Shaping a minibinder against a DUF2958 domain

A tryptophan sits in a loop at one end of the binding site on this target, a DUF2958 domain-containing protein from Alphaproteobacteria. From there the site runs across hydrophobic and acidic side chains to a tyrosine on a strand. The 91-residue minibinder lays its fourth helix along this surface, with a little help from its second. All structures and binding effects here are computed, not measured.

Target: MQLVTAEILERLKLNNATKEGDHAPVVKFFTPWANATWLIVDIDKDDEDMMFGLCDLGLGEPELGYVLLSDLEDIRGPDDQHIERDLHFRGEHPISVYAHEARRARRVVAGD

Starting binder: MPSLRELRDRYLSGEADERLFEEILEVLESFEDPEDFLREAERVKDEGERELIEAGEYSPEEIERAMAAVEFMFTLAYLAYKRREYSRRRR

Folding the sequences together gives this model.
């Protein structure tokens, strides 16, 4: 599955253009075989590989930070599984709200 | 500081916790080039696969799942390292 579509890319770049914004995440990625989750807020306008968001690697330490799209696209699980985009996810809160709740819960809480 | 082989073996024995993960990150930080960590991690994974095949105690499917899990654990450490590195550069 394509992680970042043209429509998603446009939204991610728009968020990047507004430096002071506390934007809602545009897209959620997850590992179907494990507990890693990413809520992506923006992508660099000059480097469409450089994403920023709330990163939860499934080890109890969710943090805001950068992640490369190409790194996520290259990751495989058992039976040739891939990282997937959550098609039901809607970013209904600013990323800071998700980050605060994630720190308290020690995991990303999104759309449950 | 433990070797990646030792960390692989601890992970495969069921020790998959934050302490193990932090030790993997410490090993990664000892590399001048994080790409060298990925090459070493792949080498260590391939060695583990050969060792499990040679032991003859596991099905091919069990070995594939174990090696995918090892690869994923090292990959998570690499992603965590890059996240921290890019955060430092962007400040």

Each design makes substitutions in the working design, the best binder so far, and is compared with it.

1. A68->E + R90->E. Binder A68 touches target P78, while R90 lies against target Y66 and forms a salt bridge with D44. Carrying both, the binder is predicted to attach about as firmly, so the working design stays. E68 still meets P78 and E90 loses steady contact, which suggests the D44 bridge is dispensable here.

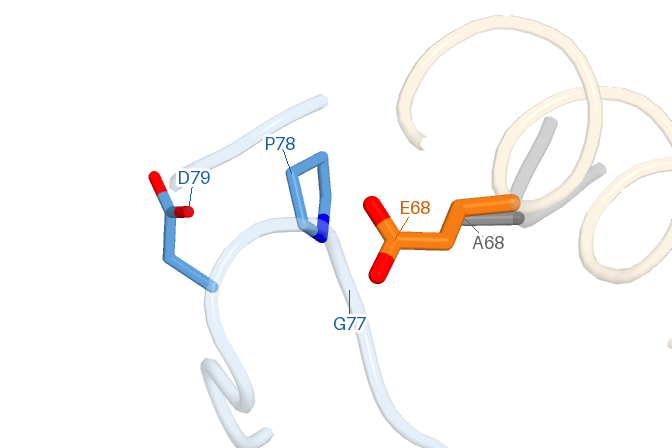
A68->E near target P78 and D79, with the old side chain gray, the new one orange and target residues blue. Here and below, any dashes link polar atoms that lie close in one sampled model; the text follows the consensus of the predictions, so the two can differ.

2. F72->L + Y86->R. Binder F72 nestles among target T31, W33, A34 and I75, and Y86 covers target M50, Y66 and L68. In the computed evaluation, the pair hurts binding. The binder has no reliable placement, perhaps because two largely hydrophobic patches lose their aromatic partners at once.

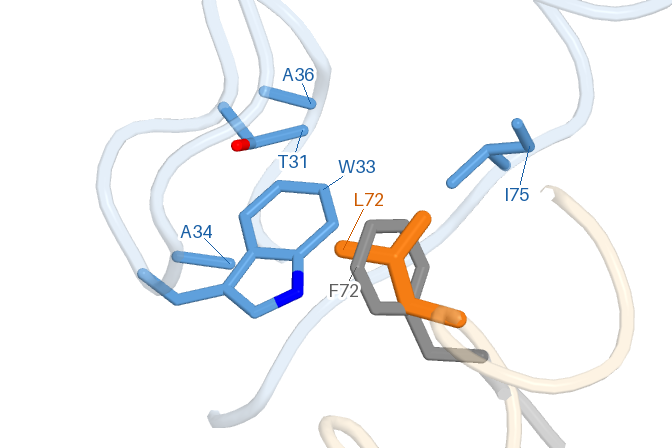
F72->L among target T31, W33, A34 and I75.

3. F21->V + R65->H. Binder F21, on the second helix, rests on target L59, and R65 grazes target P78. Given these substitutions, the model expects essentially unaltered binding, and neither is kept. V21 still reaches L59 and H65 settles against P78, so the L59 contact apparently needs no ring.

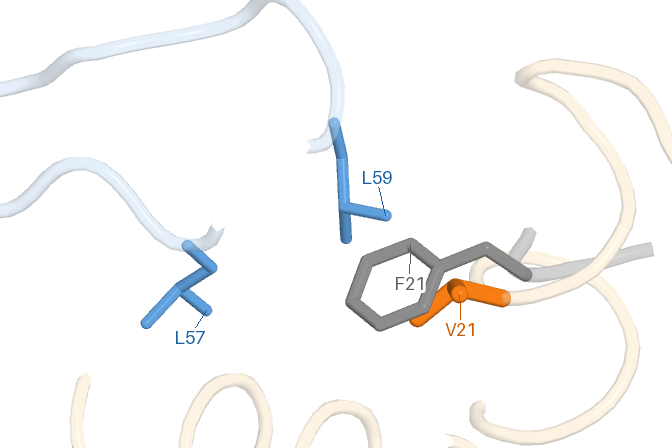
F21->V beside target L57 and L59.

4. L79->Y + A80->L. Binder L79 lies against target D71, and A80 just brushes target L57. Adding this pair should make binding much weaker. No dependable complex emerges, and the two enlarged side chains may crowd the middle of the interface.

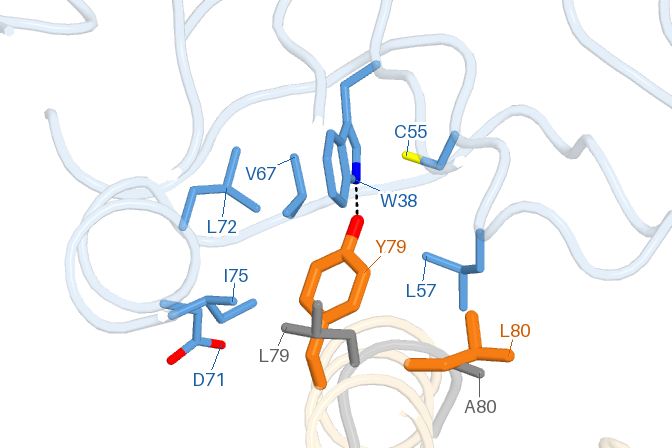
L79->Y + A80->L near target W38, L57, D71 and I75.

5. A68->Y + F72->A. Binder A68 meets target P78, and F72 fills the patch around target W33. Applied to the working design, these substitutions are predicted to disfavor binding. The binder's position becomes uncertain. Alanine probably leaves a gap at W33 that a ring one helical turn away cannot fill.

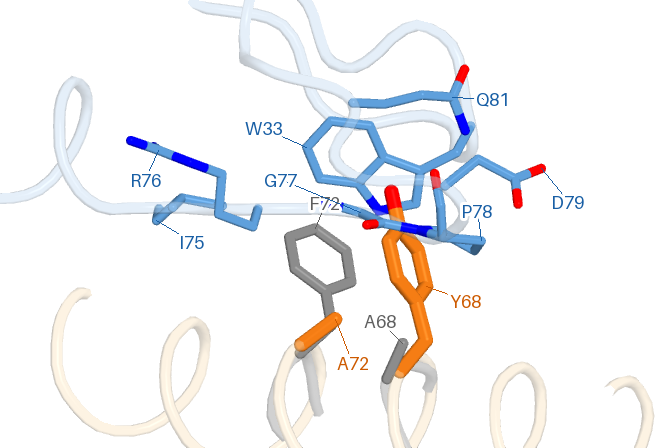
A68->Y + F72->A laid onto the earlier pose, near target W33, I75 and P78.

6. A80->L + Y86->F. Binder A80 skims target L57, and Y86 spans target M50, Y66 and L68. When you put these in, predicted affinity rises, and this becomes the working design. F86 keeps its partners without the hydroxyl, binder L79 and L80 both meet L57, and R83 gains hydrogen bonds to the target backbone at C55 and E61. Better hydrophobic burial may explain the gain. Since L80 fits here, Y79 looks the likelier problem in design 4.

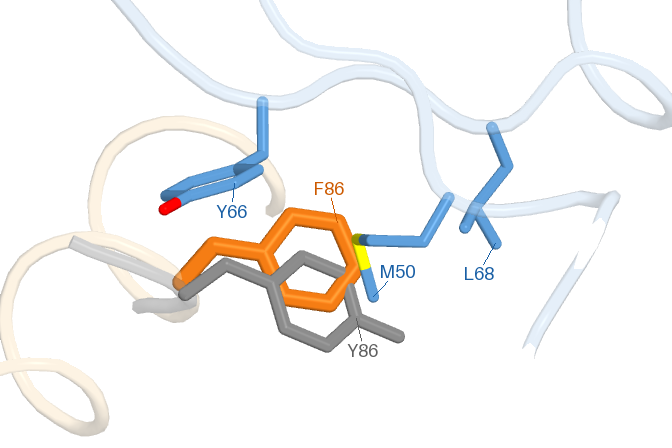
Y86->F against target M50, Y66 and L68.

7. L76->Y + K82->E. Binder L76 touches target L57, and K82 forms a salt bridge with target D71. Carrying these, the binder is predicted to attach far less firmly, and it has no clear placement. Glutamate would repel D71 and tyrosine may be too bulky beside L57, so either could be responsible.

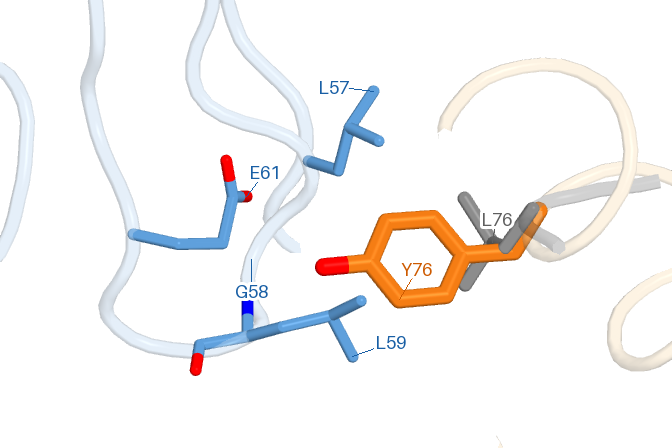
L76->Y laid onto the earlier pose, near target L57, L59 and E61.

8. F21->L + T75->L. Binder F21 contacts target L59, and T75 contacts target I75. The calculation finds that this pair hurts binding. L21 holds its contact, but L75 only grazes I75, binder L79 leaves target L57, and R83 loses its backbone bond to target E61. Valine was tolerated at 21, so the likelier cause is a larger residue at 75 nudging the helix.

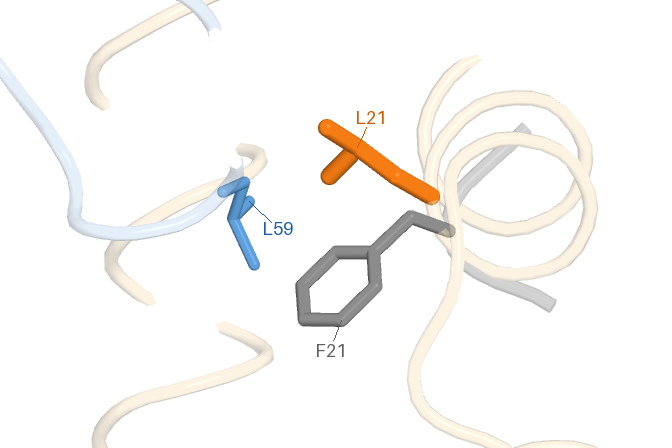
F21->L beside target L59.

9. E64->Y + K82->Q. Binder E64 sits near the like-charged target D79, while K82 pairs with target D71. Given both substitutions, the model expects sharply diminished binding and cannot settle on a complex. Losing the salt bridge may outweigh any relief from repulsion, though the new tyrosine could also interfere.

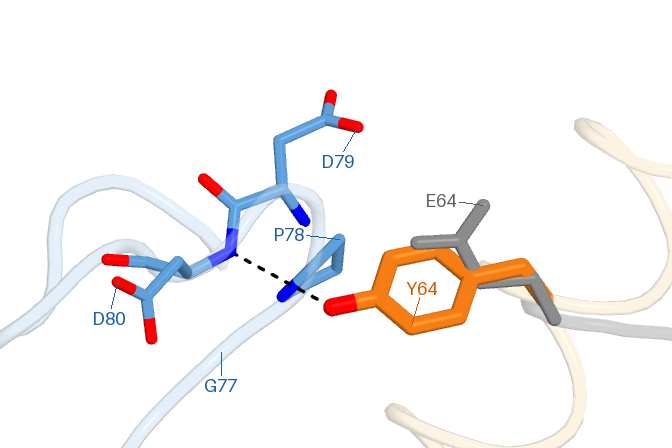
E64->Y near target P78, D79 and D80.

10. L79->I + R90->T. Binder L79 now touches target L57, D71 and I75, and R90 rests on target Y66. Adding these should make binding much weaker. The docking is unreliable. Position 90 tolerated glutamate earlier, so suspicion falls on isoleucine, whose branch near the backbone may fit poorly where leucine sat.

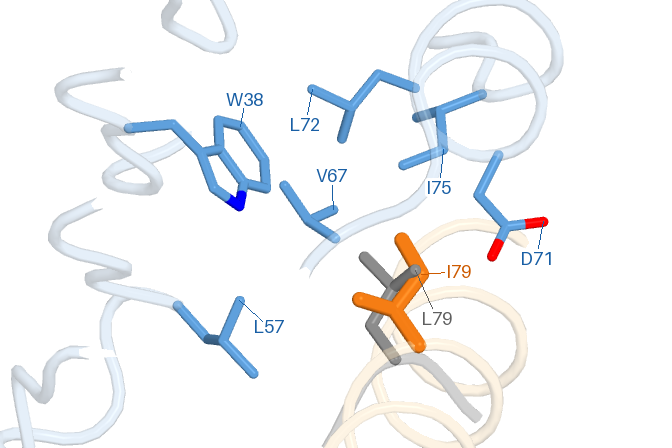
L79->I among target W38, L57, D71 and I75.

11. A68->K + R90->K. Binder A68 leans on target P78, and R90 on target Y66. Applied to the working design, the two lysines disfavor binding in the model. Both contacts survive and K68 adds target G77, but binder L79 loses target L57, and R83 loses its hydrogen bond and salt bridge to target E61. The local contacts do not explain these more distant losses.

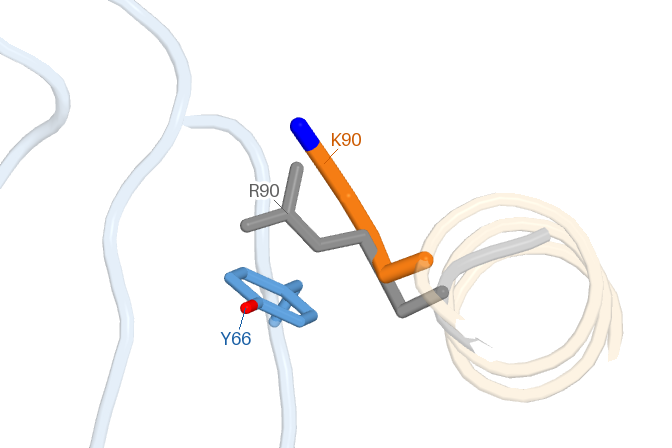
R90->K beside target Y66.

12. F86->I + S87->A. Binder F86 covers target M50, Y66 and L68, while S87 has no steady partner. When you put these in, predicted affinity rises, giving a new working design. I86 keeps the same partners and A87 stays out of contact. Binder R90 regains target D44, though L80 loses target L57 and R83 loses target E61. Isoleucine may fit more snugly, or alanine may steady the helix.

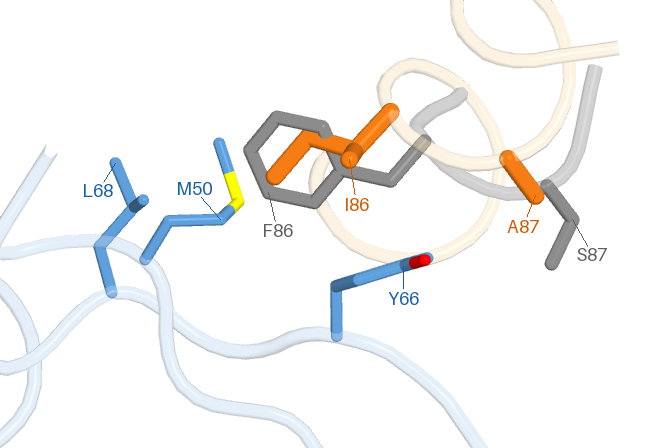
F86->I + S87->A near target M50, Y66 and L68.

13. A68->E + L79->T. Binder A68 adjoins target P78, and L79 touches target L57 and I75. Carrying this pair, the binder is expected to attach far less firmly. No trustworthy complex forms. E68 was tolerated in design 1, which points to threonine being too small and polar for position 79.

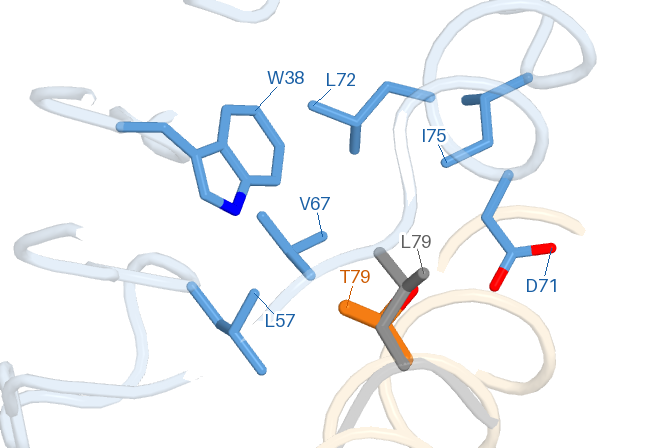
L79->T laid onto the earlier pose, near target W38, L57 and I75.

14. M67->A + T75->A. Binder M67 makes no steady target contact, and T75 meets target I75. In the computed evaluation, the pair helps binding greatly, and it joins the working design. A75 keeps its contact and A67 has none. Binder L79 gains target L72, L80 returns to target L57, and E18 touches target E61. A smaller residue at 75 may let the helix sit closer, though both alanines could also stabilize it.

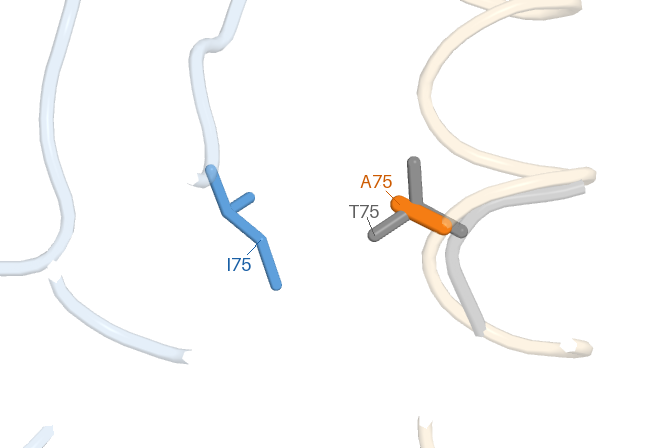
T75->A against target I75.

15. F72->A + I86->E. Binder F72 occupies the target's W33 patch, and I86 the patch formed by M50, Y66 and L68. Given these substitutions, the model expects greatly diminished binding, with no well-defined complex. One likely leaves a cavity, while the other presses a charge against hydrophobic surface.

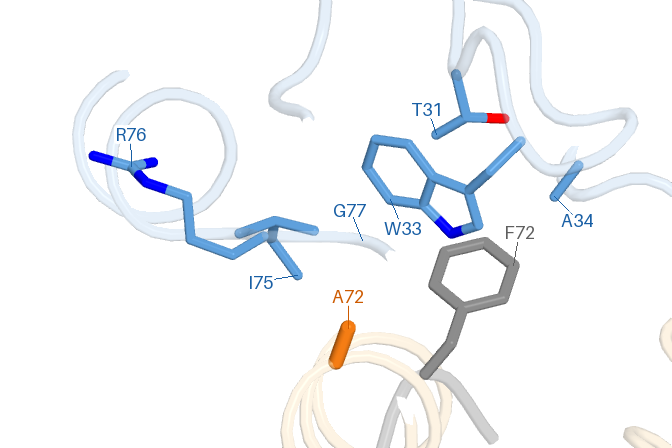
F72->A among target T31, W33, A34 and I75.

16. L76->F + I86->M. Binder L76 contacts target L57, and I86 contacts target M50, Y66 and L68. Adding this pair should make binding much weaker. The binder's placement is uncertain although both residues remain hydrophobic. As in design 7, a ring at 76 may not fit, but flexible methionine could share the blame.

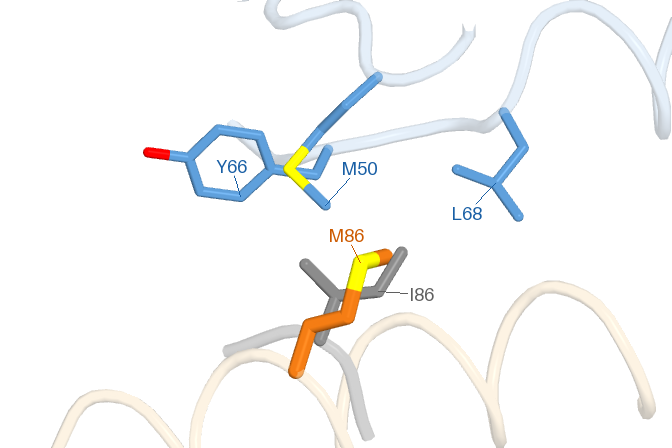
I86->M near target M50, Y66 and L68.

17. E18->K + F72->Y. Binder E18 touches the like-charged target E61, and F72 sits by target W33. Applied to the working design, the pair is predicted to be about binding-neutral and is not kept. Y72 preserves the ring's contacts, and K18 forms a salt bridge with E61. That bridge may be too exposed to water to add much.

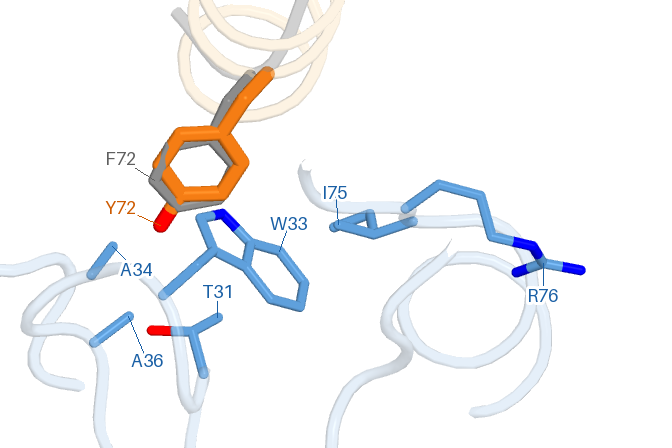
F72->Y among target T31, W33, A34 and I75.

18. F72->Y + K82->R. Binder F72 lies against target T31, W33, A34 and I75, and K82 pairs with target D71. When you put these in, predicted affinity roughly holds, and the working design stays. Y72 keeps the same neighbors, R82 retains the bridge and adds target L68, and binder L79 picks up D71. Conserving the ring and the positive charge seems to be enough.

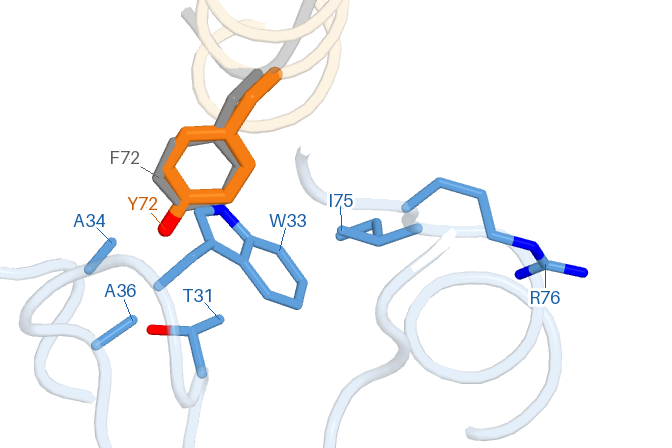
F72->Y beside target W33, A34 and I75.

The best binder is design 14, which carries M67->A + T75->A + A80->L + Y86->I + S87->A relative to the start. It is predicted to bind far better, and its interface is modelled with confidence.

Final binder: MPSLRELRDRYLSGEADERLFEEILEVLESFEDPEDFLREAERVKDEGERELIEAGEYSPEEIERAAAAVEFMFALAYLLYKRREIARRRR

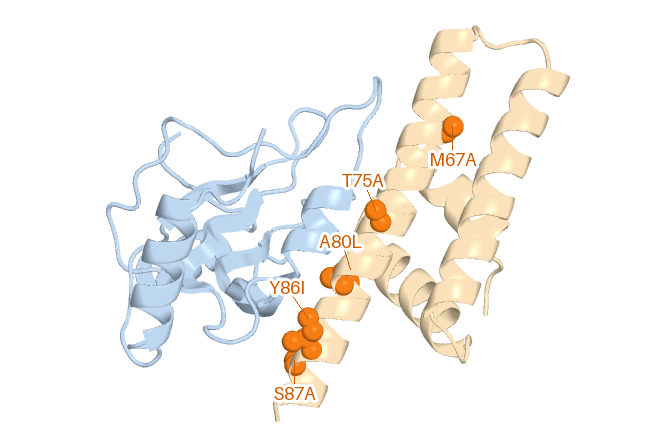
The final complex, with the target pale blue, the binder pale orange and side chains that differ from the start as orange spheres.

What does this target want? Because substitutions came in pairs, each positional preference is an inference. The predictions favor a helix with an aromatic ring, F or Y, at binder position 72 against target W33, and leucines at 76, 79 and 80 around target L57. They favor a small alanine at 75 opposite target I75, and a hydrophobic residue at 86, best of all isoleucine, over target M50, Y66 and L68.

Among charges, the predictions favor K or R at binder position 82 facing target D71. Binder R83 pairs with target E63 but was never varied, and positions 18, 21, 68 and 90 tolerate some changes. The things to avoid are losing the ring at 72, enlarging 75, putting rings at 76 or 79, using I or T at 79, removing the positive charge at 82 and placing a charge at 86.